User: The target is a ribbon-helix-helix domain-containing protein from Alphaproteobacteria.

Target sequence: MSRERKHSLAIAGHRTSVSLEEPFWAALKVIAAQERRTLAALVADVDSHRGEANLSSALRLHVLAHYQRLAGRG

Starting nanobody, numbered sequentially along the chain: QVQLQESGGGLVQPGGSLRLSCAASGSSISTLVLGWYRQAPGKQRELVAAIDFRRYTDYADSVKGRFTISRDNAKNTVYLQMNSLKPEDTAVYYCTALDLRKAAFYWGQGTQVTVSS

Modelled complex:
């Protein structure tokens, strides 16, 4: 089974394909719902703040950072 | 390292209900993000519902108001309550977990749900 899966989103009026592992994708959707915004808006925000870094990597880090803040410091 | 075992699938009439269970072993679910995916014949696998360790949730539009994901950390189990079932809900349902500390993820083997008159 592939570790990454393609996900299609409409971002800023055009379709974007993001490759991300399904459990990370699920977590990203929960974060978007928790923040009361669309997944597309959340992805666009992460994309706009990462510069030249790989979008998939930036999204994984966003998920990890989000939940590390909520769980406290390790 | 985490093993996931689904149960509760079966044959049910339209309008009926089922409750899927996913028992985890090898680690506590208390710090995991958990989810349910489904794959119908000839279709891509899709996320159905997800729940984090703070119990925030997200649902596919097609199941909102009918399905409820929940977690019982004491029993190390995640559930999917499926109400008002439709033939379109027929699929293999997979439990998933994301271990945030290890950045690792796990899949169950799947359980078949069939909604047919």
């Amino acid at each position: 089974m592939s570790r990454e899966r393609k996900h299609s989103l409409a971002i800023a009026g055009h379709r974007t394909s993001v490759s991300l592992e399904e459990p990370f994708w699920a977590a990203l959707k929960v974060i978007a719902a928790q923040e009361r915004r669309t997944l597309a808006a959340l992805v666009a925000d992460v994309d706009s703040h990462r510069g030249e870094a790989n979008l998939s990597s930036a999204l994984r880090l966003h998920v990890l950072a989000h939940y590390q803040r909520l769980a406290g410091r390790g | 390292q985490v093993q996931l075992q689904e149960s509760g699938g079966g044959l049910v009439q339209p309008g009926g209900s089922l409750r899927l269970s996913c028992a985890a072993s090898g680690s506590s679910i208390s710090t995991l993000v958990l989810g349910w995916y489904r794959q119908a014949p000839g279709k891509q696998r899709e996320l159905v519902a997800a729940i984090d360790f703070r119990r925030y949730t997200d649902y596919a539009d097609s199941v909102k108001g009918r399905f409820t994901i929940s977690r019982d950390n004491a029993k190390n189990t995640v559930y999917l309550q499926m109400n008002s079932l439709k033939p379109e809900d027929t699929a293999v349902y997979y439990c998933t977990a994301l271990d945030l500390r290890k950045a690792a993820f796990y899949w169950g083997q799947g359980t078949q749900v069939t909604v047919s008159s």

Model: All structures and binding outcomes here are predictions from modeled complexes, not measurements.

User: What does D52G do in the binder's CDR2?

Model: It comes out far behind the starting design in the prediction. Asp52 rests against target Val30 and Tyr67 and hydrogen-bonds to that tyrosine. Glycine has no side chain for either job, and the variant finds no reliable placement.

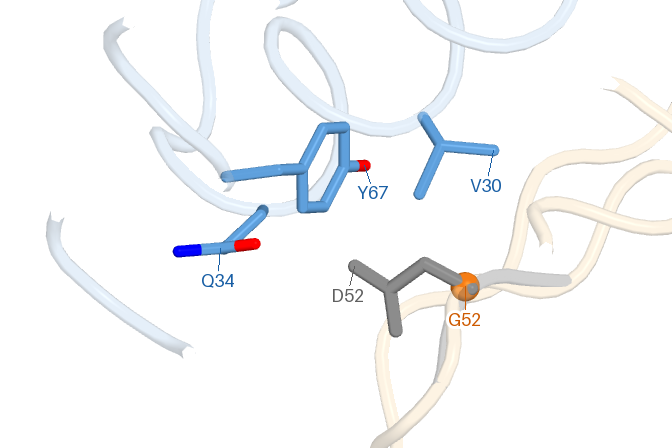
D52G overlaid on the earlier pose, with the old side chain gray, the new residue orange, and target Val30, Gln34 and Tyr67 blue. Here and below, any dashes link polar atoms that lie close in one sampled model; some don't hold up in repeat predictions, and the text doesn't count them.

User: And D52N?

Model: This is also predicted to be very harmful, leaving the binding geometry uncertain. Asparagine has nearly aspartate's shape, so the link to target Tyr67 may depend on the charged carboxylate, a stronger hydrogen-bond acceptor.

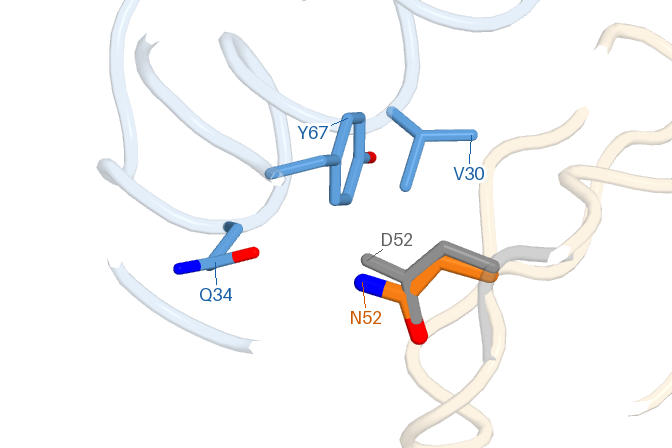
D52N on the earlier pose, near target Val30, Gln34 and Tyr67.

User: What about L100E in CDR3?

Model: The prediction puts it far behind, without a dependable pose. Leu100 lies against target Leu64 and Tyr67, a hydrophobic patch where burying glutamate's charge is probably costly.

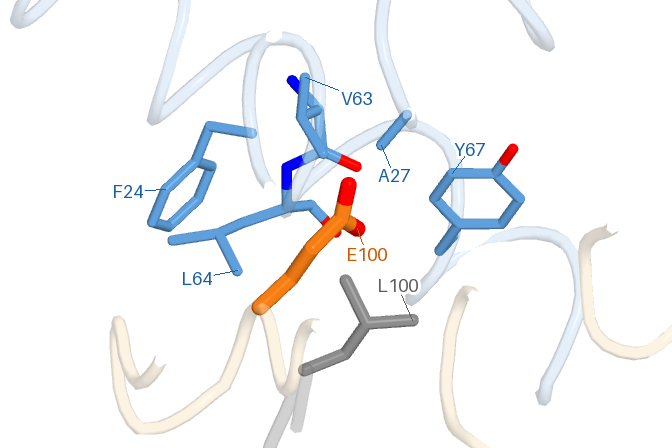
L100E on the earlier pose, near target Phe24, Leu64 and Tyr67.

User: How do V33Q and F53M fare together?

Model: They are predicted to be very harmful. Val33 in CDR1 touches target Ala27 and Tyr67, while Phe53 in CDR2 covers Tyr67, Leu70 and Ala71. Added polarity or the lost ring could disrupt this packing, but no clear complex emerges and neither substitution can be singled out.

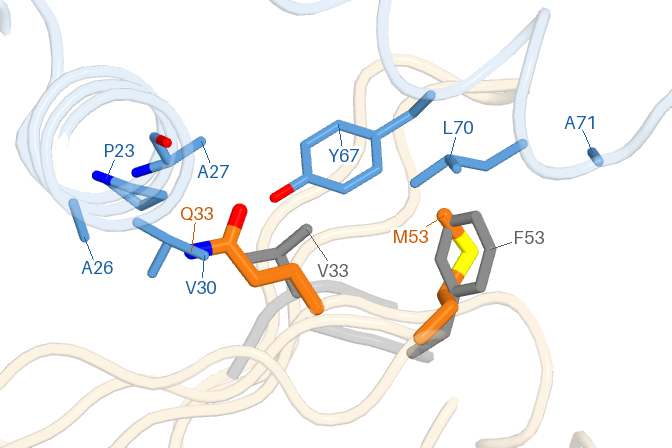
V33Q and F53M with target Ala27, Tyr67, Leu70 and Ala71.

User: What happens with T96R?

Model: It falls far behind in the prediction, with no settled pose. Thr96, at the base of CDR3, has no consistent target contact, so contacts don't explain this. A long, charged arginine may crowd its surroundings.

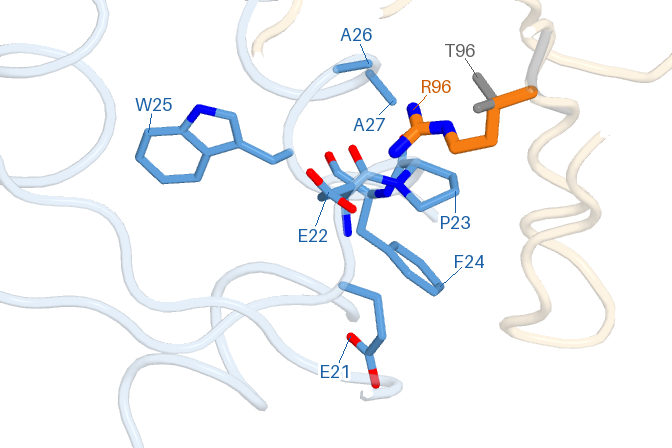
T96R on the earlier pose, near target Glu22, Pro23 and Phe24.

User: And D52L?

Model: Leucine is predicted to be harmful, and its placement is unresolved. It could suit target Val30 but cannot hydrogen-bond to Tyr67, so hydrophobic bulk seems a poor replacement for aspartate.

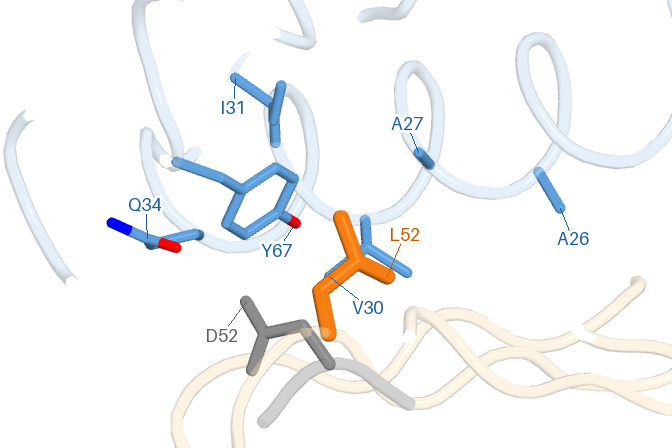
D52L on the earlier pose, near target Val30 and Tyr67.

User: What does R55G change?

Model: It is predicted to be harmless, with no gain either. Neither arginine nor glycine at this CDR2 position steadily touches the target. The starting design remains the running best.

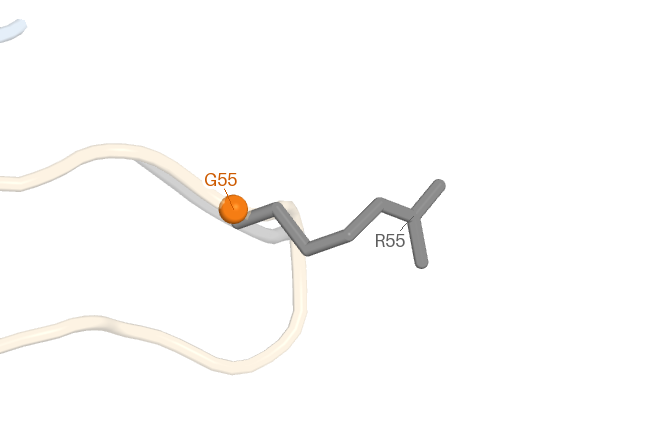
R55G, with no target residue close enough to draw.

User: How about A97P with L98M?

Model: This design comes out behind in the prediction and docks unconvincingly. In CDR3, Ala97 makes no regular target contact, while Leu98 sits against target Pro23 and Phe24. Proline might distort the loop, or methionine might fit less snugly.

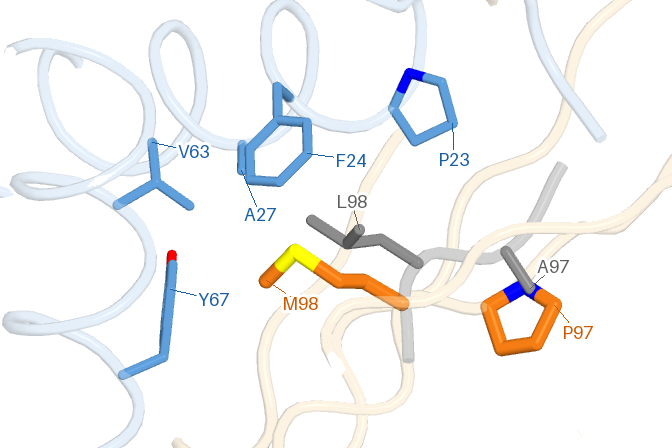
A97P and L98M near target Pro23 and Phe24.

User: What about V33Y?

Model: It is predicted to be very harmful, with no trustworthy pose. Valine's space beside target Ala27 and Tyr67 may be too tight for a ring. Glutamine, tried in a pair earlier, is also larger.

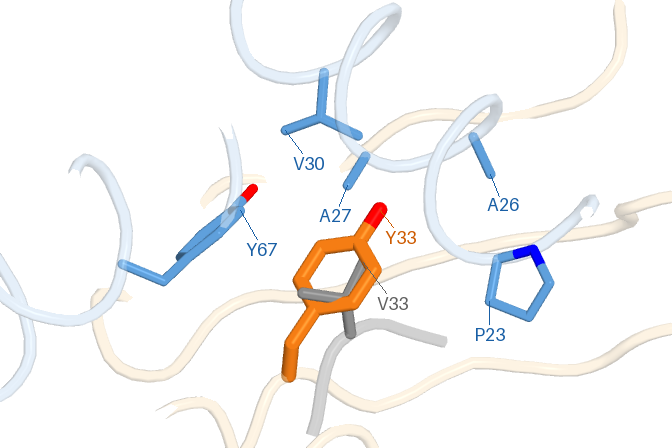
V33Y near target Ala27, Val30 and Tyr67.

User: And R54D?

Model: The prediction places it behind, with an uncertain fit. Arg54 in CDR2 leans on target Leu70, probably through its long hydrocarbon stem, which aspartate lacks. The charge reversal could also matter.

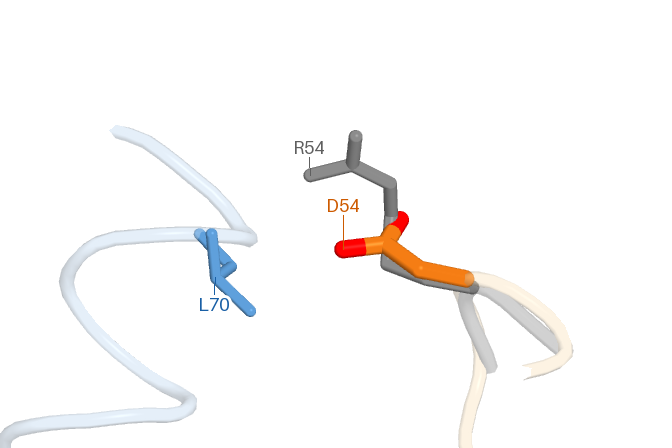
R54D beside target Leu70.

User: What does D58V do?

Model: It comes out far ahead in the prediction and becomes the running best. Both side chains at this CDR2 position meet target Lys29 and Val30, but valine probably suits the lysine's stem and the neighboring valine better than a carboxylate does. Elsewhere, binder Trp107 gains contact with target Pro23, and binder Val33 loses Ala27.

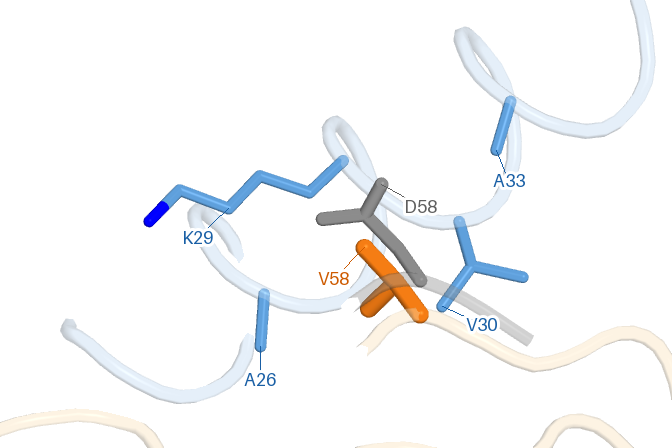
D58V with target Ala26, Lys29, Val30 and Ala33.

User: On that design, what about V58T with L100Y?

Model: They come out level in the prediction and are not kept. Thr58 retains target Lys29 and Val30. Tyr100 leaves Leu64, keeps Tyr67, and reaches Gln68 and Ala71, with a backbone hydrogen bond to Gln68. Nearby packing also shifts, with binder Leu98 losing target Pro23. Each substitution may be neutral, or their effects may cancel.

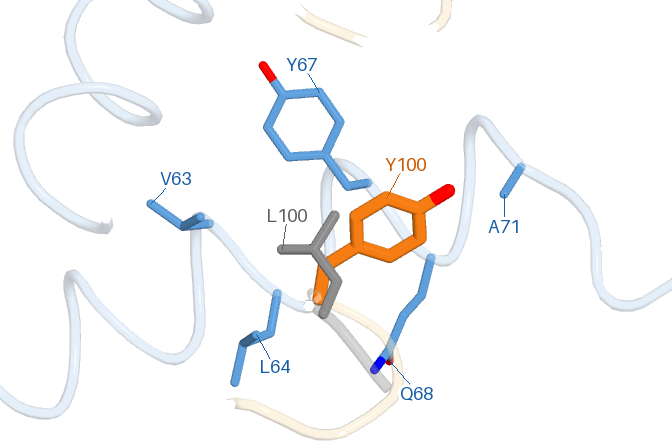
L100Y with target Leu64, Tyr67, Gln68 and Ala71.

User: How does F53V with L100F compare?

Model: The pair is predicted to be helpful and becomes the running best. Val53 holds target Tyr67 but gives up Leu70 and Ala71. Phe100 trades Leu64 for Gln68 and Ala71, retains Tyr67, and makes a backbone hydrogen bond to Gln68. Its ring plausibly covers this helix well, though this design alone cannot assign credit.

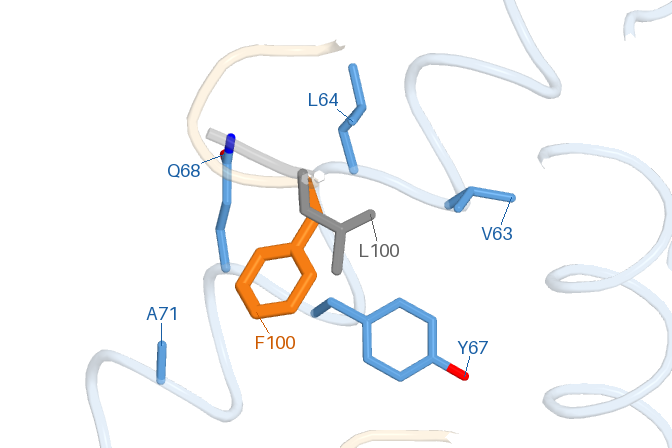
L100F with target Leu64, Tyr67, Gln68 and Ala71.

User: What about R101L in CDR3?

Model: It is predicted to be harmless, but is not carried forward. Arg101 only grazes target Gln68 and Ala71, and leucine just brushes Gln68, suggesting a peripheral position. Binder Phe105 picks up target Arg3 to no evident benefit.

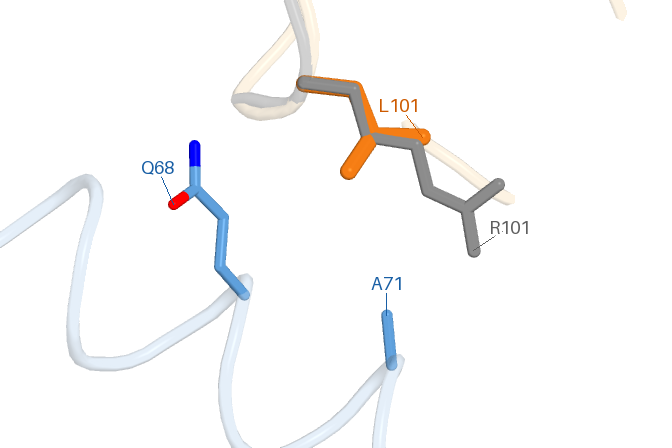
R101L near target Gln68 and Ala71.

User: And D52I with R101E?

Model: This design lands far behind in the prediction, lacking a credible pose. Isoleucine cannot make Asp52's hydrogen bond to target Tyr67, a likely cause given the other position 52 results. Reversing the charge at 101, near target Gln68, may also contribute.

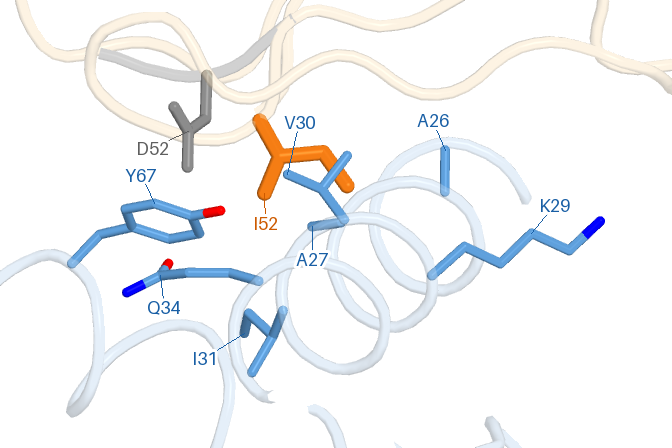
D52I on the earlier pose, near target Val30 and Tyr67.

User: What happens with A50V?

Model: It is predicted to be helpful, giving a new running best. Ala50 in CDR2 scarcely reaches target Ala26 and Val30, whereas valine nestles against both. Its extra methyl groups seem to fill a small hydrophobic gap.

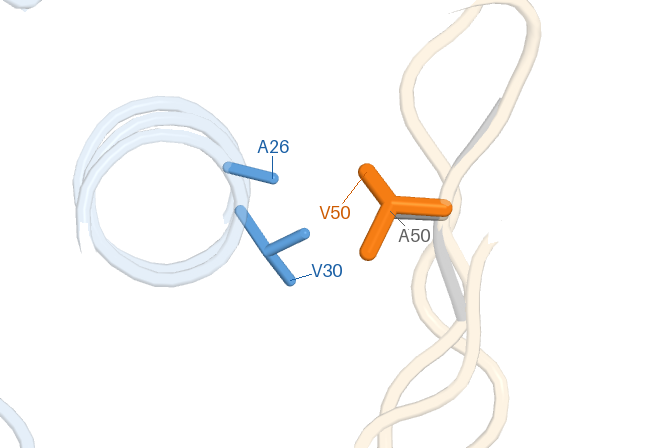
A50V with target Ala26 and Val30.

User: What about V53F?

Model: The prediction is essentially unchanged, so Val53 stays. Phenylalanine keeps target Tyr67 and recovers Leu70 and Ala71. Binder Phe100 gains target Leu64, while binder Tyr94 and Trp107 lose Met1. Since either residue serves at 53, the earlier paired gain probably comes from L100F.

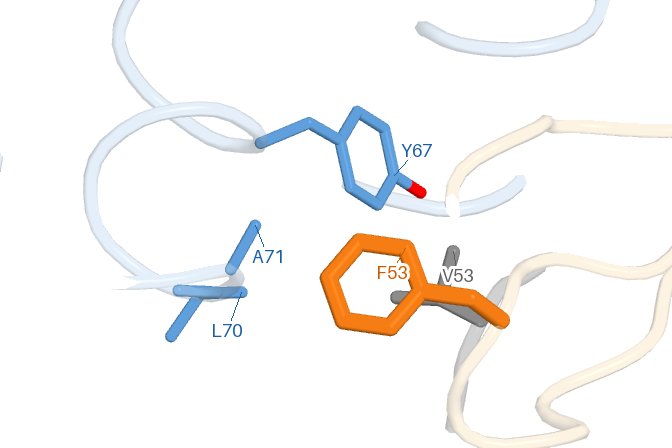
V53F with target Tyr67, Leu70 and Ala71.

User: Which design is best overall?

Model: The one carrying A50V, F53V, D58V and L100F. It comes out far ahead of the start in the prediction, with a confidently modeled interface.

Final sequence: QVQLQESGGGLVQPGGSLRLSCAASGSSISTLVLGWYRQAPGKQRELVAVIDVRRYTVYADSVKGRFTISRDNAKNTVYLQMNSLKPEDTAVYYCTALDFRKAAFYWGQGTQVTVSS

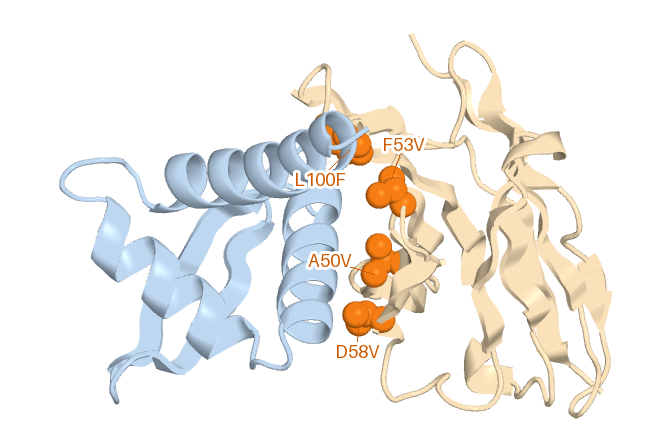
The final complex, with the target pale blue, the binder pale orange, and side chains that differ from the start as orange spheres.

User: What does this target want from a binder?

Model: The predictions favor hydrophobic coverage of two target helices around a hydrogen bond from binder Asp52 to target Tyr67. Small, branched side chains at binder positions 50 and 58 suit target Ala26, Lys29 and Val30. Along the Tyr67 helix, the models favor binder Val33, Phe100 and Arg54, with valine or phenylalanine at 53.

Binder Leu98 and Phe105 cover target Pro23 and Phe24, while framework Tyr37, Arg45 and Trp107 surround target Glu22, with Arg45 forming a salt bridge. None of these five is tested alone. Binder position 55 tolerates glycine, and 101 tolerates leucine.

The predictions argue against replacing Asp52, enlarging Val33, putting arginine at 96, combining Pro97 with Met98, or placing acidic side chains against hydrophobic target surface at binder positions 54, 58 and 100.